# Substitutions in a nanobody directed at a plant eRF1 domain-containing protein

The target was an eRF1 domain-containing protein from flowering plants (Mesangiospermae), and the sequence used may represent a single domain of it. The site was a largely helical surface, with contributions from strands and loops, on which hydrophobic and charged side chains lay close together.

Target sequence: MEIDQDSGKFFYGLNDTMNALEMGAIKILIIWEDLDMNRFVLKNSKTNGIVIKILNKEEEADKQNFEDLTNSADLEIQERMTLVEWLLDEYKKFGCSLEIVTDKSHEGSQFCEGFGGIGGILRYQLDVGLLDEDYSE

Starting nanobody (VHH) sequence: EVQLVESGGGQVETGGSLRLSCQASGSIDDILKMAWFRQRPGKEREFVATIGTISGIATYGSSVKGRFTISRDNAKSTVYLQMNSLKPEDTAVYYCYAIALGGDSWGQGTQVTVSS

Here is the predicted structure of the unmutated complex.
Amino acid sequence: MEIDQDSGKFFYGLNDTMNALEMGAIKILIIWEDLDMNRFVLKNSKTNGIVIKILNKEEEADKQNFEDLTNSADLEIQERMTLVEWLLDEYKKFGCSLEIVTDKSHEGSQFCEGFGGIGGILRYQLDVGLLDEDYSE
Amino acid sequence: EVQLVESGGGQVETGGSLRLSCQASGSIDDILKMAWFRQRPGKEREFVATIGTISGIATYGSSVKGRFTISRDNAKSTVYLQMNSLKPEDTAVYYCYAIALGGDSWGQGTQVTVSS
């Protein structure tokens, strides 16, 4: 891959990546094909509202992630898919390109182990602290 | 361009609940995130809650976490703010805000008044 001197800052991590994605600020989204993240579409049993959570295997095992802590309602699973599969379907809506990496190359292994398997290249410099967001909720 | 119209404000007693709505129109397919901000009397606008319109992921300001819930209605391009356990400190004008590929937009605001 050629080095793009016009590219913005490289970043990584689930929260920073999803925040930048939702702000339209990502030029290239980079994700490990086997990333341990599942996207859940949950329905609140009392309000019928939809709650989206992105959870790894450990977090998925924690029953509290499937309860609404404000009213003790169950959050009923409506859909479950890997974050990778979901992003393959949806990435164009965020105005970015998508790069899927494996851990079979030297560079891919470093990305997956060293940077957590999700990140990207910003379209421009971004103040990543602009909104107080926590995607583990 | 995106236009936002808030509704659902009003007066309620301490401990009560209200539900605000924000209807988006125009270039709604370009919207990536919608949010609620509020401006309390004599204060600057402050962040309340956000929701990604494609991702569906919601986050909250610390003063409202556990009491307020942001949600959306995919069929109507509408975002809601359910406000429970209201306090006099929640008295403010609540503004809807959207981030889209073409820029951001603000609504005109809706007044919420929480009486003692």

Residues are numbered sequentially along each chain, not by an antibody scheme. All structures and outcomes came from computation, and none was measured experimentally.

In the starting model, L32 in the binder's CDR1 rested against target E22 and F94, while binder K33 engaged target N19 and E22. In CDR2, I54 lay against target W86, K93 and F94, S55 hydrogen-bonded to target E22 and R39, and I57 met target I52 and I54. CDR3 residue I99 contacted target M23. From the framework, F37 and F47 touched target L131, and K65 formed a salt bridge with target E137. Each step was made on the best design so far, the incumbent, and compared with it.

## Step 1: K33->R

With K33->R in CDR1, the nanobody was predicted to bind more weakly. The lysine had hydrogen-bonded to target N19 and lain against target E22, forming a salt bridge with it. The variant could not be placed reliably. Since arginine keeps the positive charge, its larger, flat guanidinium group may have been the difficulty.

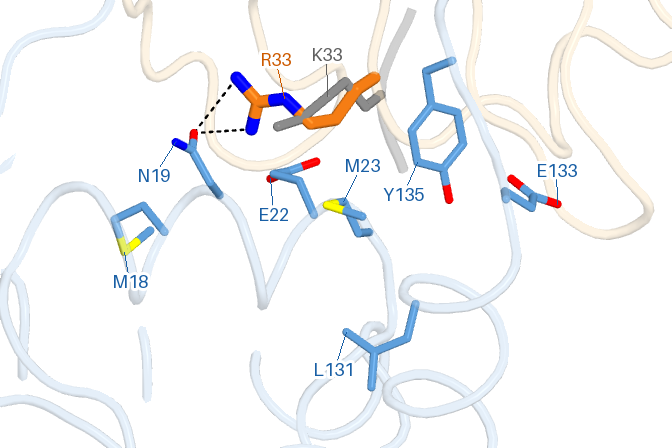
Binder K33->R near target N19, E22 and E133, with the old side chain in gray, the new one in orange and target residues in blue. The close-ups each come from a single predicted structure, whose polar contacts are dashed; the discussion ignores those that don't recur across predictions.

## Step 2: G52->Q

The modelled interface deteriorated sharply on introducing G52->Q in CDR2. The glycine had only grazed target E22, and the variant had no dependable binding orientation. Glycine fits tight spaces and permits unusual backbone angles, and glutamine could have removed either advantage.

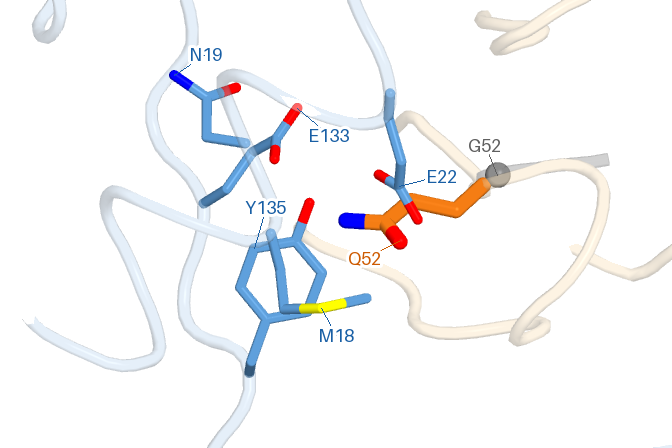
Binder G52->Q, overlaid on the earlier design's pose, near target M18, N19 and E22.

## Step 3: L32->F/K33->R

The CDR1 pair L32->F/K33->R was predicted to bind much more weakly. Both original residues had contacted target E22, with the leucine also reaching target F94, but the new contacts could not be established. The loss exceeded that from K33->R alone, suggesting that the bulky phenylalanine added a penalty.

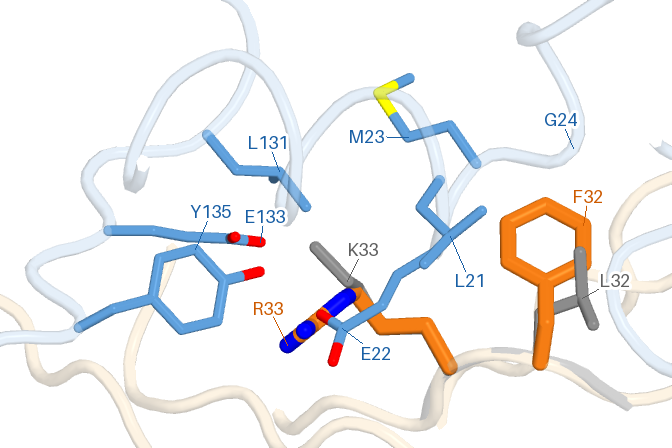
Binder L32->F/K33->R, superimposed on the earlier pose, with target L21, E22, M23 and E133.

## Step 4: G52->D/T59->S

Combining G52->D/T59->S in CDR2 made the modelled interface deteriorate greatly. Binder G52 and T59 had made only glancing contact with target E22 and D132, respectively, and the variant's placement was uncertain. Aspartate near the acidic target E22 could be repelled, although the two substitutions were not separated.

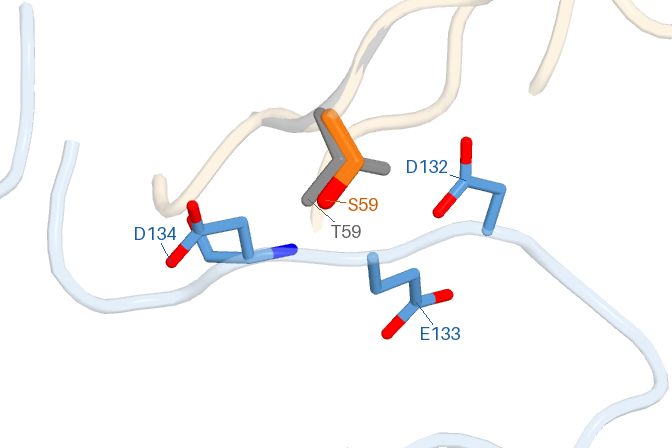
Binder T59->S, laid onto the earlier pose, beside target D132, E133 and D134.

## Step 5: L32->N

L32->N gave a design predicted to bind far more weakly. The CDR1 leucine had supplied a nonpolar surface against target E22 and F94, and no reliable complex emerged without it. Asparagine is similar in size but polar. Together with step 3, this suggested that the position needed both hydrophobicity and moderate size.

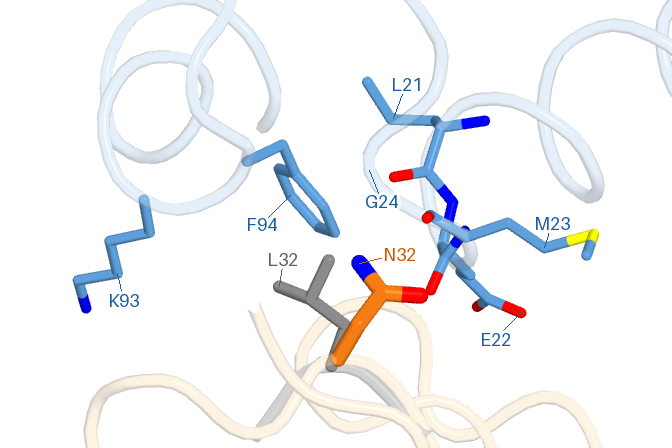
Binder L32->N, overlaid on the earlier pose, near target E22, K93 and F94.

## Step 6: G52->H

After G52->H, the modelled interface deteriorated severely. An imidazole ring replaced a CDR2 residue that had scarcely reached target E22, and the model no longer settled on a binding mode. As with glutamine, crowding or strain in the loop was a plausible cause.

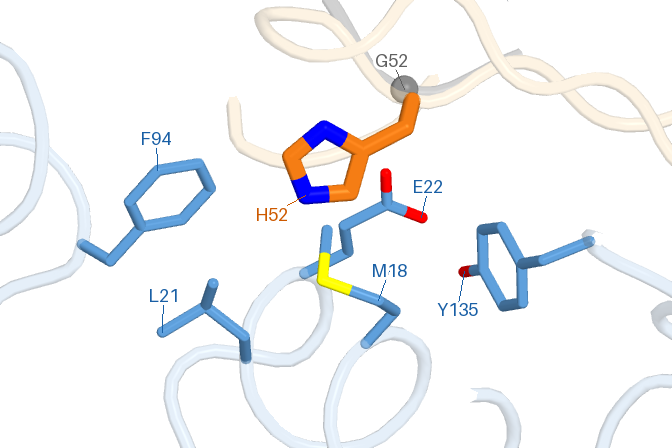
Binder G52->H, placed on the earlier pose, among target M18, L21, E22 and F94.

## Step 7: S55->D

The CDR2 variant S55->D was predicted to bind much more weakly. Serine had formed a hydrogen bond to target E22 and a backbone hydrogen bond to target R39, whereas the variant gave no trustworthy geometry. Aspartate replaces a hydroxyl donor with a negative charge, which probably turned attraction to target E22 into repulsion.

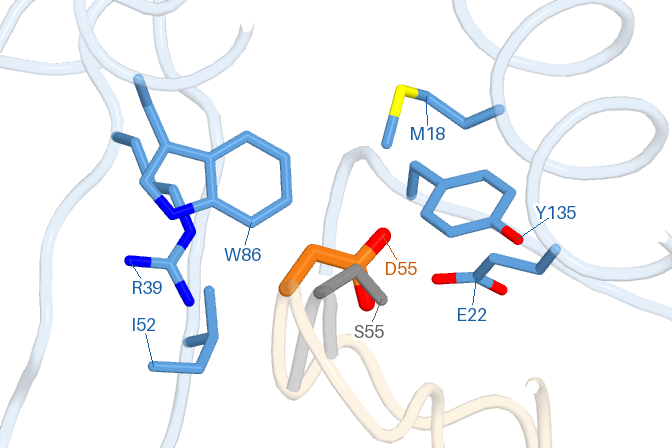
Binder S55->D, superimposed on the earlier pose, with target M18, E22, R39 and W86.

## Step 8: G52->A/L101->F

A large deterioration of the modelled interface followed G52->A/L101->F. Binder G52 had brushed target E22, and L101 in CDR3 had lightly touched target G24, K93 and F94. The variant's contacts were unresolved. Even a methyl group may have been too much at position 52, but the phenylalanine could equally have been responsible.

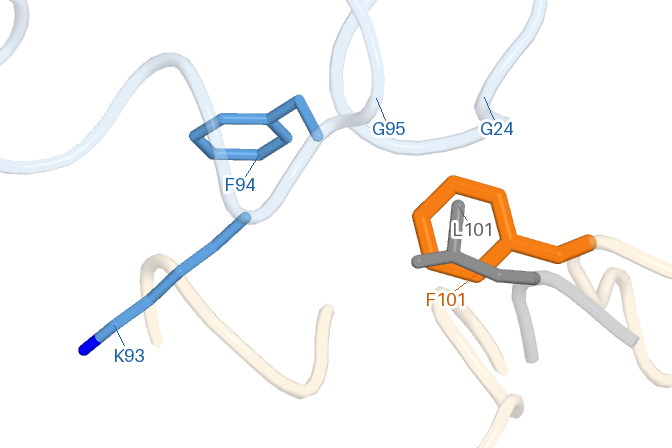
Binder L101->F beside target G24, K93, F94 and G95.

## Step 9: I99->M

With I99->M in CDR3, predicted binding was far weaker, and the starting design remained the incumbent. Isoleucine had rested on target M23, while the variant could not be positioned with confidence. Both residues are hydrophobic, so methionine's longer, unbranched chain was the likelier problem.

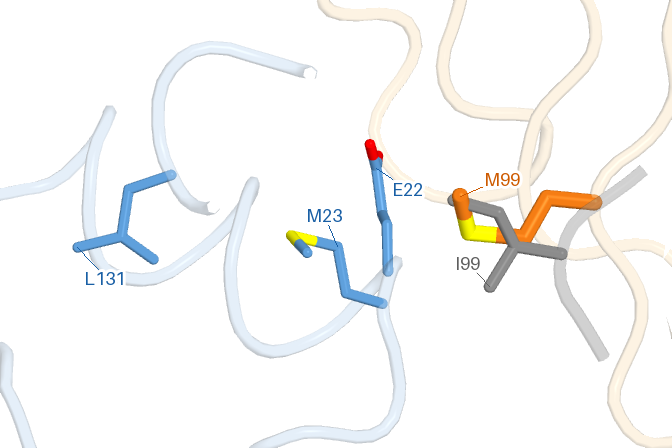
Binder I99->M near target E22, M23 and L131.

## Step 10: S55->T

The CDR2 variant S55->T was predicted to bind much more tightly and became the incumbent. Threonine kept the hydrogen bond to target E22 and the backbone hydrogen bond to target R39, and it added packing against target E22, W86 and F94. Its extra methyl group apparently filled space beside the aromatic residues while the hydroxyl still served the glutamate. The gain came despite losses elsewhere: binder K33 no longer hydrogen-bonded to target N19, and binder F47 lost contact with target L131.

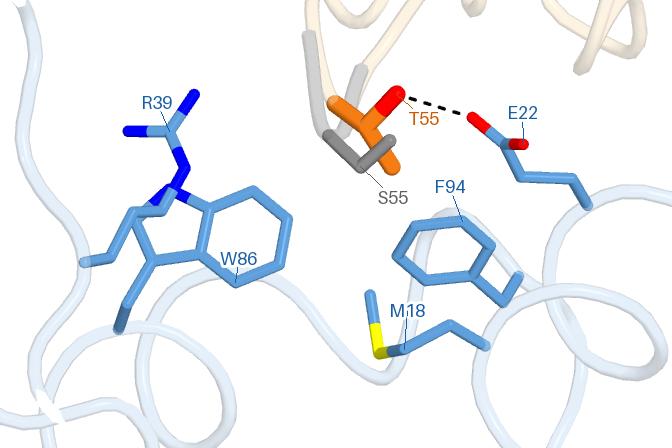
Binder S55->T with target M18, E22, R39, W86 and F94.

## Step 11: I99->T

I99->T left predicted binding essentially unchanged and was not retained. Threonine contacted target M23 as isoleucine had, suggesting that a smaller beta-branched residue sufficed at this CDR3 position. Elsewhere, binder T55 gained contact with target M18, while binder K33 lost its salt bridge to target E22. These changes may have offset each other.

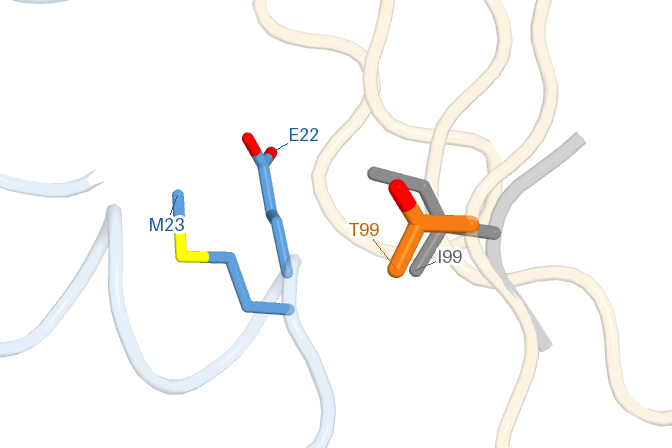
Binder I99->T beside target E22 and M23.

## Step 12: K33->R/D104->E

The modelled interface deteriorated with K33->R/D104->E. In the incumbent, binder K33 formed salt bridges with target E22 and E133. Arginine kept the packing and salt bridge at E22 but lost the link to E133. Binder position 104, in CDR3, had no persistent target contact as either residue. The result agreed with step 1 in disfavoring arginine, although an indirect effect of D104->E was not excluded.

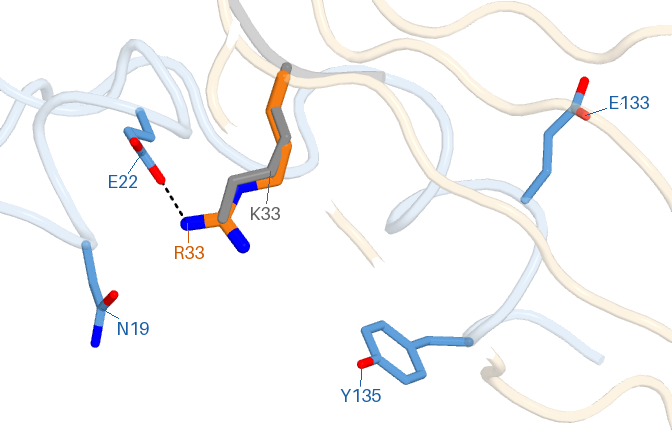
Binder K33->R with target N19, E22, E133 and Y135.

## Step 13: A58->I/I99->T

With A58->I/I99->T, the modelled interface improved, and both substitutions were carried forward alongside S55->T. Binder T99 remained against target M23 and formed a hydrogen bond to the backbone of target E22. As in step 11, binder T55 gained contact with target M18, and binder K33 lost its salt bridge to target E22.

Because I99->T alone had been neutral on the same incumbent, the gain appeared to depend on A58->I, either alone or together with the threonine. Neither alanine nor isoleucine at this CDR2 position touched the target consistently, so direct contacts did not explain its role.

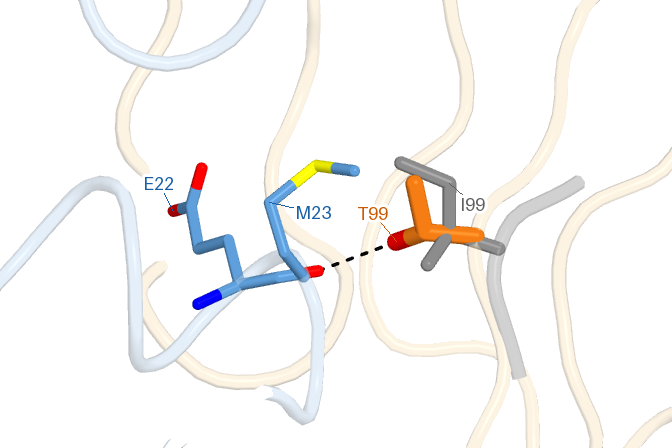
Binder I99->T shown with target E22 and M23.

## Step 14: G52->R

Introducing G52->R produced a nanobody predicted to bind far more weakly. The glycine's marginal contact with target E22 gave way to a poorly defined complex. Arginine could in principle pair with that glutamate, yet it fared like glutamine and histidine. Space or backbone geometry therefore seemed to matter more than charge.

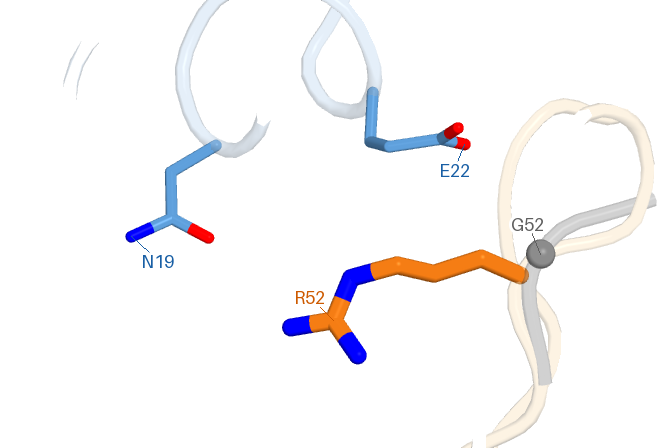
Binder G52->R near target N19 and E22.

## Step 15: T50->D/T55->V

The CDR2 pair T50->D/T55->V caused the modelled interface to deteriorate greatly. Binder T50 had made no lasting target contact, whereas T55 had touched target M18, E22, W86 and F94 and hydrogen-bonded to E22 and R39. No convincing arrangement was found for the variant. Valine has threonine's shape but lacks its hydroxyl, so loss of the bond to target E22 was a reasonable explanation. The new charge at binder position 50 may also have been disruptive.

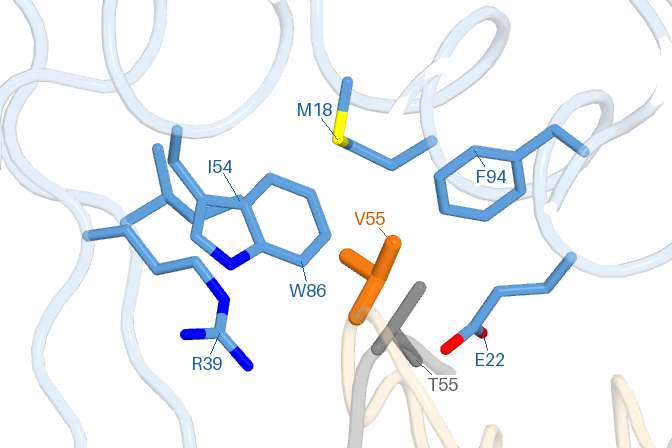
Binder T55->V among target M18, E22, R39, W86 and F94.

## Step 16: G52->Q/I54->Y

Much weaker binding was predicted for G52->Q/I54->Y in CDR2. Binder I54 had nestled against target W86, K93 and F94, with binder G52 just reaching target E22, and the variant's orientation was undetermined. G52->Q alone had already caused a large loss, so this step revealed little about tyrosine at position 54.

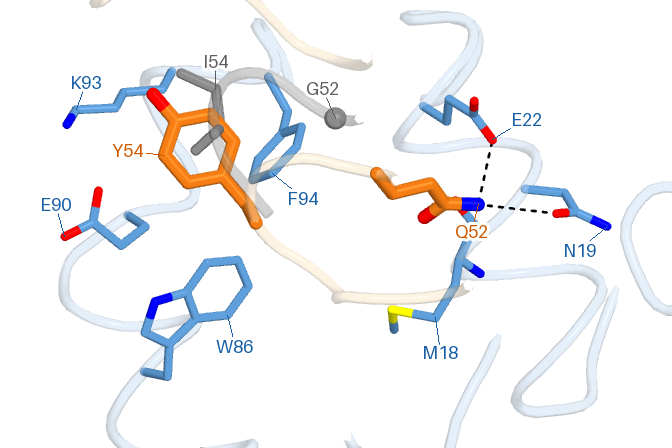
Binder G52->Q/I54->Y with target E22, W86, E90, K93 and F94.

## Step 17: T99->H

The modelled interface deteriorated sharply with T99->H in CDR3, and the incumbent was kept. Histidine still lay against target M23, but it hydrogen-bonded to the backbone of that residue instead of target E22. This shift did not readily account for so large a loss. As with methionine, a side chain extending farther than isoleucine or threonine may have fitted poorly.

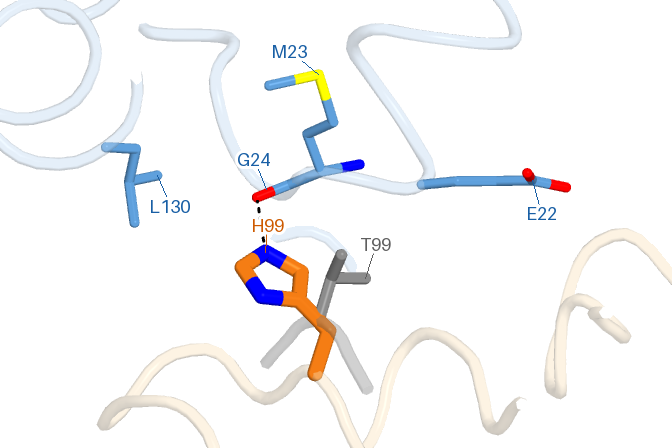
Binder T99->H near target E22, M23, G24 and L130.

## Final design: S55->T/A58->I/I99->T

The best design overall came from step 13. It carried S55->T/A58->I/I99->T, had a confidently modelled interface and was predicted to bind much more tightly than the starting nanobody.

Final sequence: EVQLVESGGGQVETGGSLRLSCQASGSIDDILKMAWFRQRPGKEREFVATIGTITGIITYGSSVKGRFTISRDNAKSTVYLQMNSLKPEDTAVYYCYATALGGDSWGQGTQVTVSS

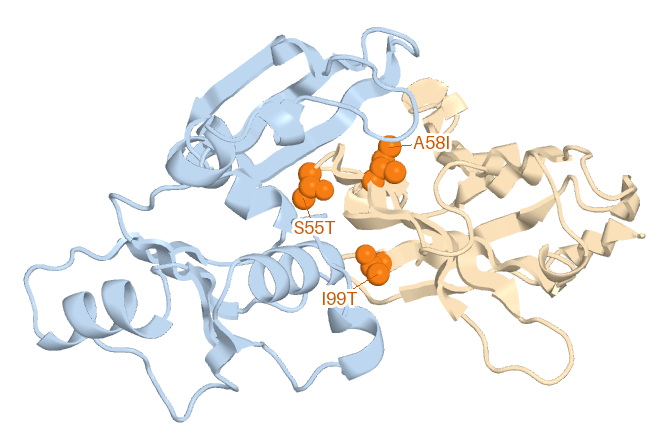
The whole final complex, with the target in pale blue, the binder in pale orange and the side chains from S55->T/A58->I/I99->T as orange spheres.

## What the predictions favored

The predictions favored a binder that surrounded target E22 and covered the nearby nonpolar surfaces of target M18, M23, W86 and F94. Threonine at binder position 55 was the clearest preference, combining a hydroxyl for the glutamate with packing against the aromatic residues. Binder position 99 suited a compact, beta-branched residue against target M23, and the best design paired threonine there with isoleucine at position 58.

In CDR1, the models favored leucine at position 32, against target E22 and F94, and lysine over arginine at position 33, even though that lysine ended without its salt bridge to E22. Aliphatic residues completed the interface: binder I54 on target W86, K93 and F94, binder I57 on target I52, and binder L101 on target F94. None of these three was varied alone, so their preferences remained open.

The predictions argued for keeping glycine at binder position 52, since every variant that replaced it fared far worse. They also argued against aspartate at position 55, a polar residue such as asparagine at position 32, and longer side chains such as methionine or histidine at position 99.